Side-chain edits to a minibinder against a Gonium pectorale 14-3-3 domain-containing protein

Target sequence: MKADCYRYLAEYKVDVAKQAAVNQALAAYTSAQEMANHLPTTNPVRLGLSLNFSVFWYSIMDEPLMACAVARSAYDQALGDLDTLNNDNYKDTAIIMMTLRNNLEQWISEMKGDDDANS

Starting binder sequence: QELSEEEEEQLVRKVAREFLEANDAAIAVANEILEERAESGEEDEDDEELEERLAEFLDNPELFYNIVSPYLQ

Predicted starting complex, target first:
Amino acid sequence: MKADCYRYLAEYKVDVAKQAAVNQALAAYTSAQEMANHLPTTNPVRLGLSLNFSVFWYSIMDEPLMACAVARSAYDQALGDLDTLNNDNYKDTAIIMMTLRNNLEQWISEMKGDDDANS
Amino acid sequence: QELSEEEEEQLVRKVAREFLEANDAAIAVANEILEERAESGEEDEDDEELEERLAEFLDNPELFYNIVSPYLQ
Repeated sequence: MKADCYRYLAEYKVDVAKQAAVNQALAAYTSAQEMANHLPTTNPVRLGLSLNFSVFWYSIMDEPLMACAVARSAYDQALGDLDTLNNDNYKDTAIIMMTLRNNLEQWISEMKGDDDANS
Repeated sequence: QELSEEEEEQLVRKVAREFLEANDAAIAVANEILEERAESGEEDEDDEELEERLAEFLDNPELFYNIVSPYLQ
């Protein structure tokens, strides 16, 4: 009986620490993204932040719909502004946009694969 | 209205700083997940998949460093 109580307390402390870390990460990403939204949509730091945030949702939070939403928003906005891109940053912009697109295709394929298995 | 080049540079540096803090917080989440699995002690068979997912995220820090570090000096 005492051993069961100690196990519950240890599990509770881990759950609380995890939730606090998640809340801190989400607050930090949200603050960074709100600030980055004042940069051009093709800015490599803005795109890189969105990429990092989308992979956080997918790989750490196991939230593929949120990951796709973040990645698609960033990719589509940058794609729409490509005609305004200057030569200084085009290489980094292109690399990050390709990564966003590749991640989206992979993540969507993994979700569709589940649907196909049920059909 | 458009930002001047100086205003954009200043903003990029602020975003780079916030990005670094967000990435550090995300790594802390990853570490809490690994501690959670270590506390359970009995779910080693799925550890490889979880470690691969976390490695994918941690591999992003190299891309992040190459993009962000020019603005952090």

The site is a largely helical surface of the target. The first helix of the 73-residue binder runs from target Pro40, past Leu39, Met35 and Tyr29, to Lys18 and Val14. The second lies against target Val55, Phe56 and Ile60 and extends to Val45 and Ile96. Every structure and every effect on binding described here comes from computation, not experiment. Each design applies its edits to the running best, initially the starting binder.

1. The model predicts that asparagine 23 to leucine, with alanine 26 to serine, leaves the interface about as strong as before. Leu23 cannot make the hydrogen bond that Asn23 forms with target Asn52, while the small Ser26 still rests on target Tyr29 and Phe56. That bond appears dispensable in this combination. The starting binder remains the running best.

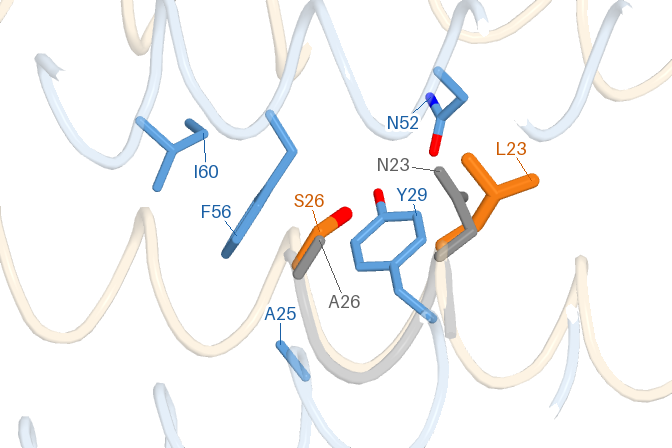
Alanine 26 to serine and asparagine 23 to leucine near target Tyr29, Asn52 and Phe56, with old side chains gray, new ones orange and target residues blue. These views use one predicted model apiece and draw its polar contacts as dashes; some don't hold up in repeat predictions, and the text doesn't count them.

2. With valine 29 to tyrosine, alanine 30 to isoleucine and tyrosine 71 to methionine, predicted binding falls far below the running best. Tyr29 of the binder reaches target Lys18 but loses Val29's contact with target Phe56, and binder Ala26 comes away from target Tyr29. Ile30 and Met71 keep their predecessors' partners. Added bulk in the middle of the first helix may disturb its seating.

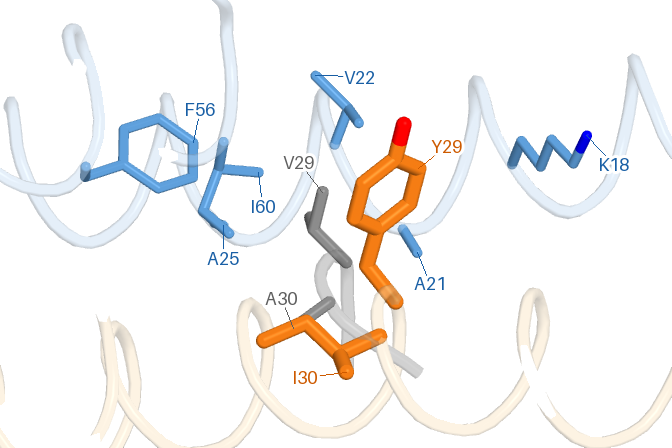
Valine 29 to tyrosine and alanine 30 to isoleucine near target Lys18, Ala21, Val22, Phe56 and Ile60.

3. The variant with valine 29 to isoleucine, glutamate 32 to aspartate and phenylalanine 57 to tryptophan shows a predicted loss in affinity. Ile29 loses target Phe56 and Ile60, the shorter Asp32 no longer reaches target Ala17 and Lys18, and Trp57 gives up target Asn52. Each edit is chemically conservative and each sheds contact, so any could contribute.

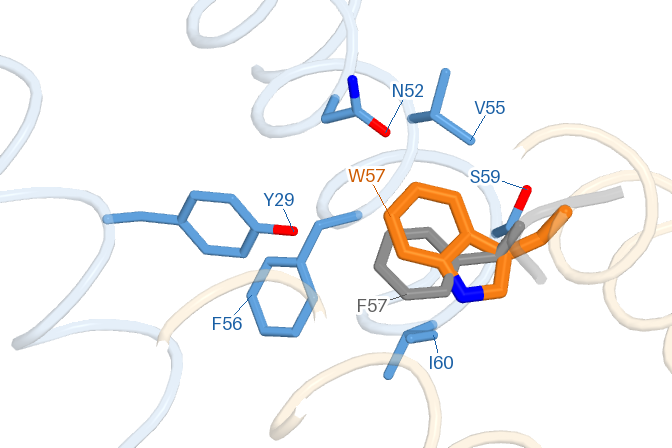
Phenylalanine 57 to tryptophan near target Asn52, Val55, Phe56 and Ile60.

4. For valine 12 to serine and glutamate 32 to methionine, the binding outlook is likely neutral. Ser12 trades packing on target Leu39 and Val45 for a hydrogen bond to target Asn43. Met32 retains target Ala17 and Lys18 and adds Ala21, suggesting that reach matters more than charge here. Neither edit is kept.

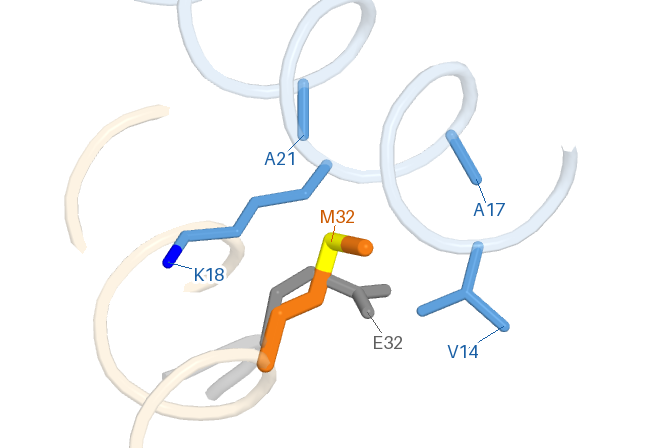
Glutamate 32 to methionine near target Ala17, Lys18 and Ala21.

5. The computed outcome for valine 15 to methionine and phenylalanine 57 to leucine is a large loss against the running best. Met15 keeps all of valine's partners and adds target Ala32. Leu57 holds only target Val55, whereas the phenyl ring also covered Asn52, Phe56 and Ile60. Uncovering that largely hydrophobic patch is the likelier cause, although crowding by Met15 is not excluded.

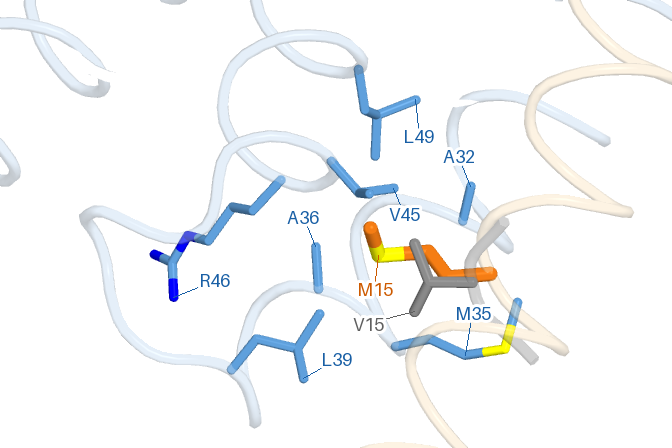
Valine 15 to methionine near target Ala32, Met35, Ala36, Leu39 and Val45.

6. Following alanine 16 to leucine, phenylalanine 19 to lysine and leucine 54 to threonine, the complex is predicted to be far less stable. The binder cannot be placed reliably, so the new contacts are unknown. Previously, Phe19 lay on target Gly48, Leu49 and Asn52, Leu54 met target Ile60, and Ala16 grazed target Val45. Burying a charge in the ring's place is a plausible liability.

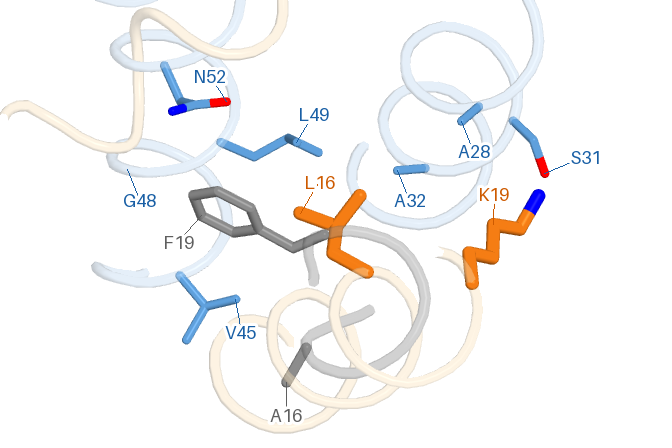
Phenylalanine 19 to lysine and alanine 16 to leucine, laid onto the earlier design's pose, near target Val45, Gly48, Leu49 and Asn52.

7. According to the model, glutamate 8 to aspartate with isoleucine 33 to alanine greatly weakens the interface. Asp8 loses target Pro40 and Ala33 loses target Ile60, while binder Leu11 and Val29 slip off target Met35 and Phe56, respectively. Shortening side chains at widely separated points may loosen the whole first helix.

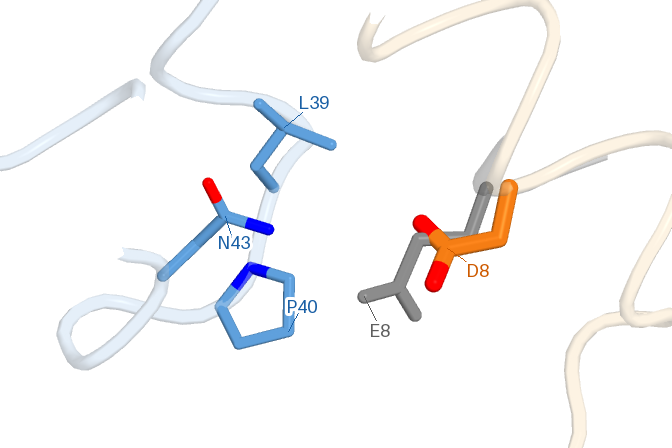
Glutamate 8 to aspartate near target Leu39, Pro40 and Asn43.

8. With asparagine 23 to aspartate, proline 61 to valine and phenylalanine 64 to methionine, predicted binding outperforms the running best. Asp23 keeps the hydrogen bond to target Asn52 and gains one to target Tyr29. Phe64 had no stable partner, but the flexible Met64 settles against target Gly48, Leu51, Asn52 and Ile96. Val61 only brushes Asn52, though replacing proline may relax the second helix. Binder Ile33 loses target Ile60 here too, so that contact seems inessential. No edit can be credited alone, and all are carried forward in the new running best.

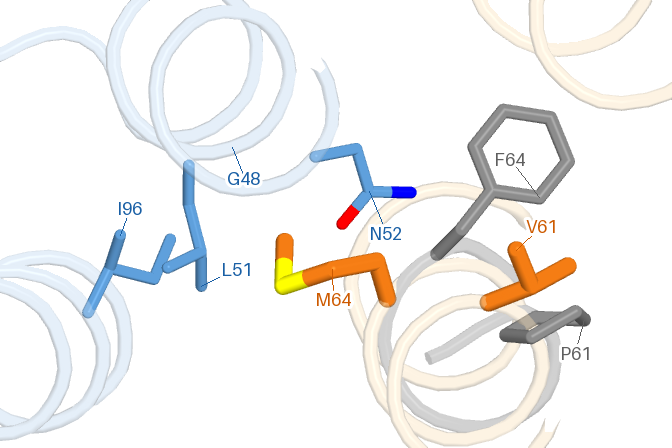
Phenylalanine 64 to methionine and proline 61 to valine near target Gly48, Leu51, Asn52 and Ile96.

9. Glutamate 32 to aspartate, glutamate 36 to valine and glutamate 39 to serine together give a predicted loss in affinity. None of the new residues holds a lasting contact. Asp32 again falls short of target Ala17 and Lys18, and Val36 forfeits packing on target Val14 and the salt bridge to Lys18. These losses apparently outweigh the removal of a negative charge near target Asp15.

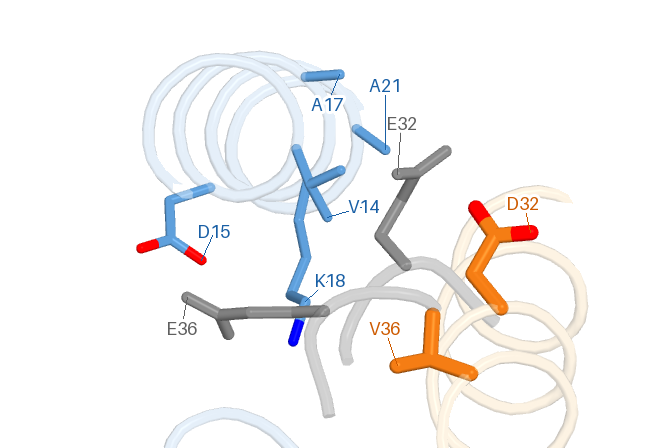
Glutamate 32 to aspartate and glutamate 36 to valine near target Val14, Asp15, Ala17 and Lys18.

10. The binding outlook for lysine 14 to serine and alanine 16 to histidine is likely negative. Ser14 still meets target Met35 and His16 still skims target Val45, so their own contacts do not explain the result. Elsewhere, binder Val15 loses target Val45 and binder Val29 loses target Phe56 and Ile60, which may reflect a shifted helix.

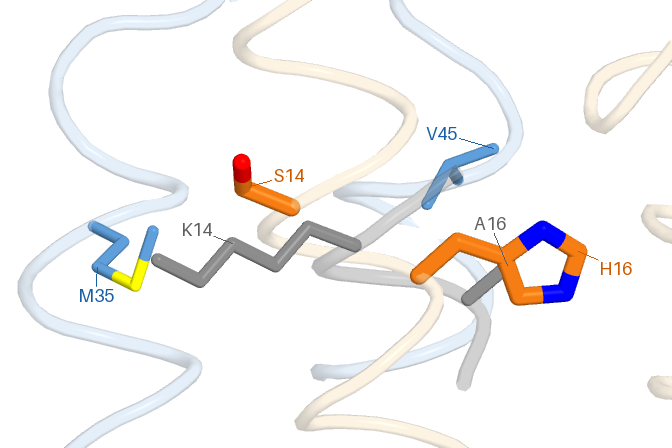
Lysine 14 to serine and alanine 16 to histidine near target Met35 and Val45.

11. For leucine 11 to alanine and tyrosine 71 to leucine, the computed outcome against the running best is essentially even. Ala11 gives up target His38 and Leu39. Leu71 loses the hydrogen bond to target Asn89 and most of the packing on target Pro44 and Val45. These contacts near the binder's termini seem to contribute little. The edits are not retained.

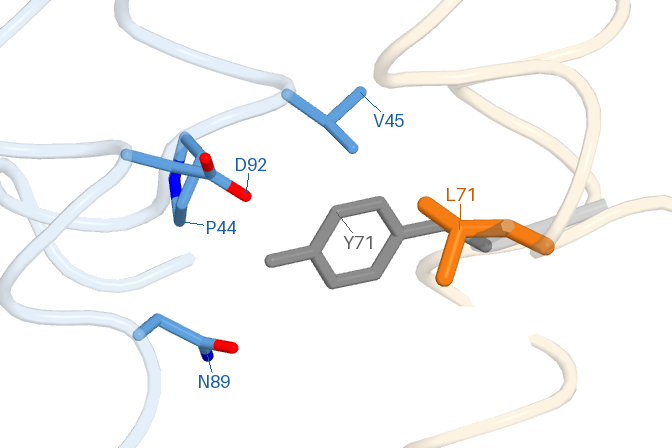
Tyrosine 71 to leucine near target Pro44, Val45 and Asn89.

12. After phenylalanine 19 to leucine, alanine 26 to asparagine and glutamate 36 to proline, the modelled complex is much less stable. Leu19 keeps target Leu49 and Asn52 but not Gly48. Asn26 replaces packing on target Tyr29 with a hydrogen bond. Pro36 loses the salt bridge to target Lys18 and may distort the helix, consistent with binder Glu32 also leaving target Ala17 and Lys18.

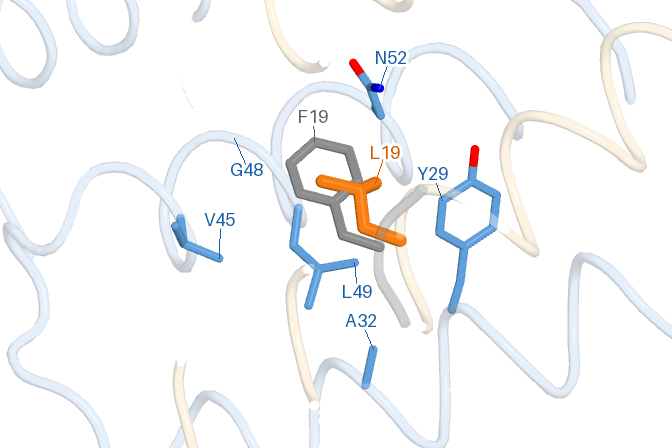
Phenylalanine 19 to leucine near target Gly48, Leu49 and Asn52.

13. The model indicates that alanine 26 to glycine, with leucine 54 to isoleucine, strengthens the interface. Gly26 makes only light contact with target Tyr29 and Phe56, while Ile54 packs against target Ile60, which Leu54 merely grazes in the running best. Binder Arg53 gains a salt bridge to target Asp62, and binder Leu11 regains target Met35. Removing a methyl group may let the helix settle as the branched Ile54 improves the fit, but the effects are not separated. This design becomes the running best.

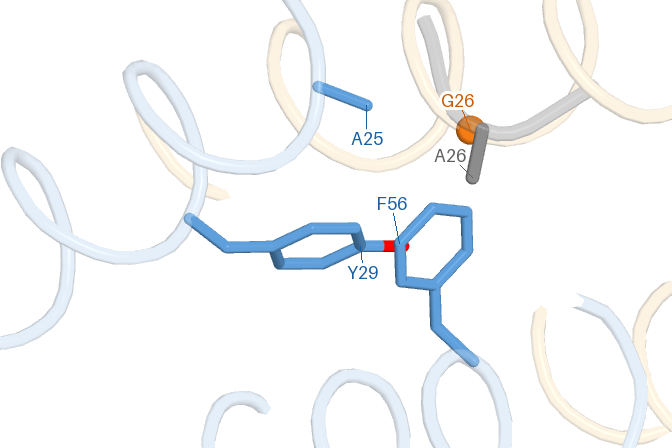
Alanine 26 to glycine near target Ala25, Tyr29 and Phe56.

14. With asparagine 60 to serine and isoleucine 67 to leucine, predicted binding parallels the running best. Ser60 stays on target Val55 and adds a hydrogen bond to target Asn52. Leu67 stays on target Asp92 and Ile96 and adds Pro44. The extra contacts bring no evident benefit, and the edits are set aside.

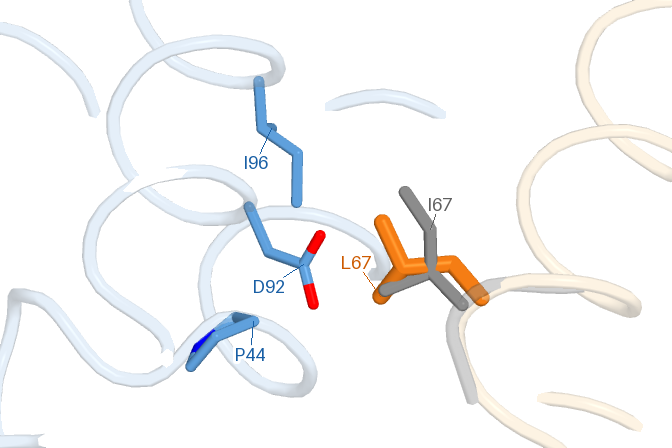
Isoleucine 67 to leucine near target Pro44, Asp92 and Ile96.

15. The variant with glutamate 18 to leucine, phenylalanine 19 to leucine and glutamate 39 to asparagine shows little change in predicted affinity. Leu18 covers target Ala32 and Met35 as glutamate did, Asn39 stays peripheral, and Leu19 again loses only target Gly48. Unless the other changes compensate, leucine suffices at position 19, which points to Asn26 or Pro36 as the problem in design 12. The running best is unchanged.

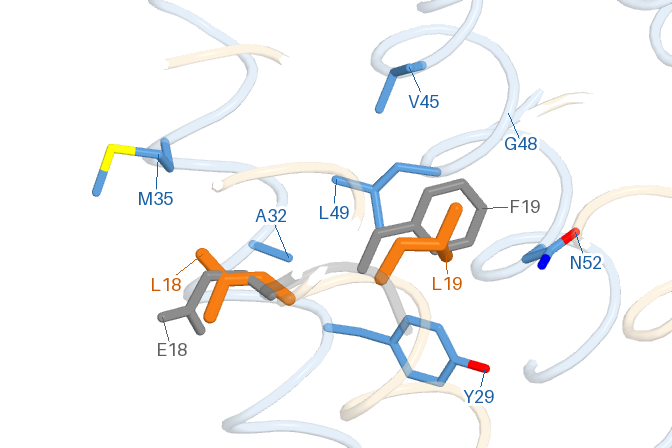
Phenylalanine 19 to leucine and glutamate 18 to leucine near target Ala32, Met35, Leu49 and Asn52.

16. For alanine 28 to leucine and phenylalanine 57 to glutamate, the binding outlook is likely strongly negative. Leu28, like alanine, scarcely meets target Ala21. Glu57 retains target Ile60 but abandons Val55 and Phe56, and binder Arg53 loses its salt bridge to target Asp62. A carboxylate is probably a poor substitute for a ring on this hydrophobic patch.

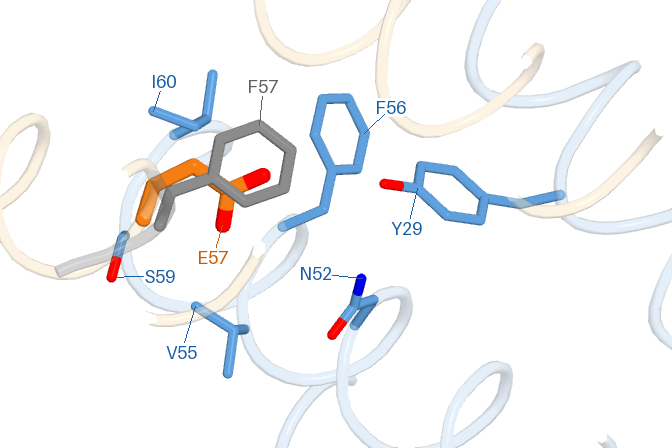
Phenylalanine 57 to glutamate near target Val55, Phe56 and Ile60.

17. The computed outcome for leucine 11 to tyrosine, alanine 30 to tryptophan and methionine 64 to phenylalanine is a large loss against the running best. Tyr11 keeps leucine's partners and hydrogen-bonds to the backbone of target Met35, and Trp30 presses on target Ile60. Phe64 picks up target Val45 but loses Leu51 and Ile96. The rigid ring may fit less well than methionine, and bulk at position 30 is suspect, as in design 2.

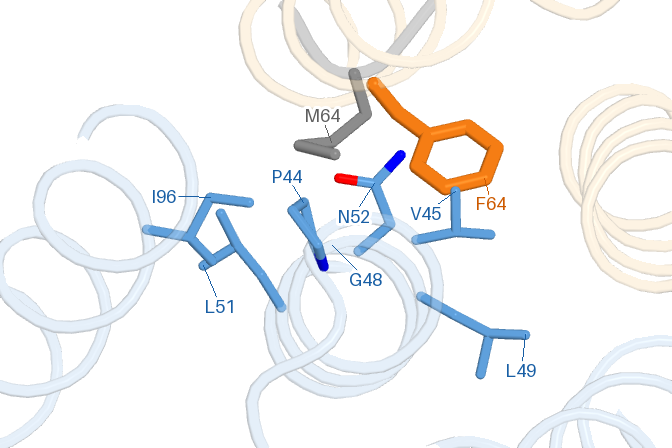
Methionine 64 to phenylalanine near target Val45, Gly48, Leu51, Asn52 and Ile96.

The best design overall is design 13, which carries Asp23, Gly26, Ile54, Val61 and Met64. Its interface is modelled with confidence, and its predicted binding is far better than that of the starting binder.

Final binder sequence: QELSEEEEEQLVRKVAREFLEADDAGIAVANEILEERAESGEEDEDDEELEERIAEFLDNVELMYNIVSPYLQ

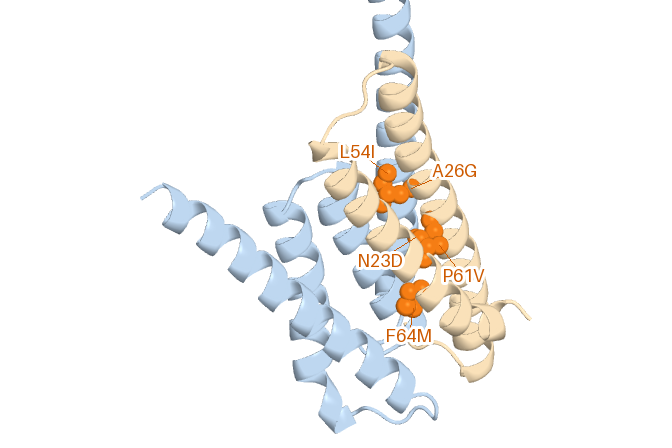
The final complex, with the target pale blue, the binder pale orange and side chains that differ from the start shown as orange spheres.

The predictions favor a binder that covers this target's hydrophobic patches with closely fitted side chains. On the second helix, that means phenylalanine at 57 over target Val55, Phe56 and Ile60, isoleucine at 54 beside Ile60, and methionine at 64 against target Leu51 and Ile96. On the first, it means valines at 15 and 29, phenylalanine or leucine at 19 over target Leu49, and small residues at 26 and 30. The favored polar contacts are Asp23 with target Tyr29 and Asn52, Glu36 with target Lys18, and Arg53 with target Asp62. Position 32 appears to need a long side chain, while 12, 18, 60, 67 and 71 accept some substitution.

Because the edits come in groups, these assignments are inferences. The predictions argue against charge at 19 or 57, any tested replacement of Phe57, added bulk at 29 or 30, shortened side chains around target Lys18, and proline within the first helix.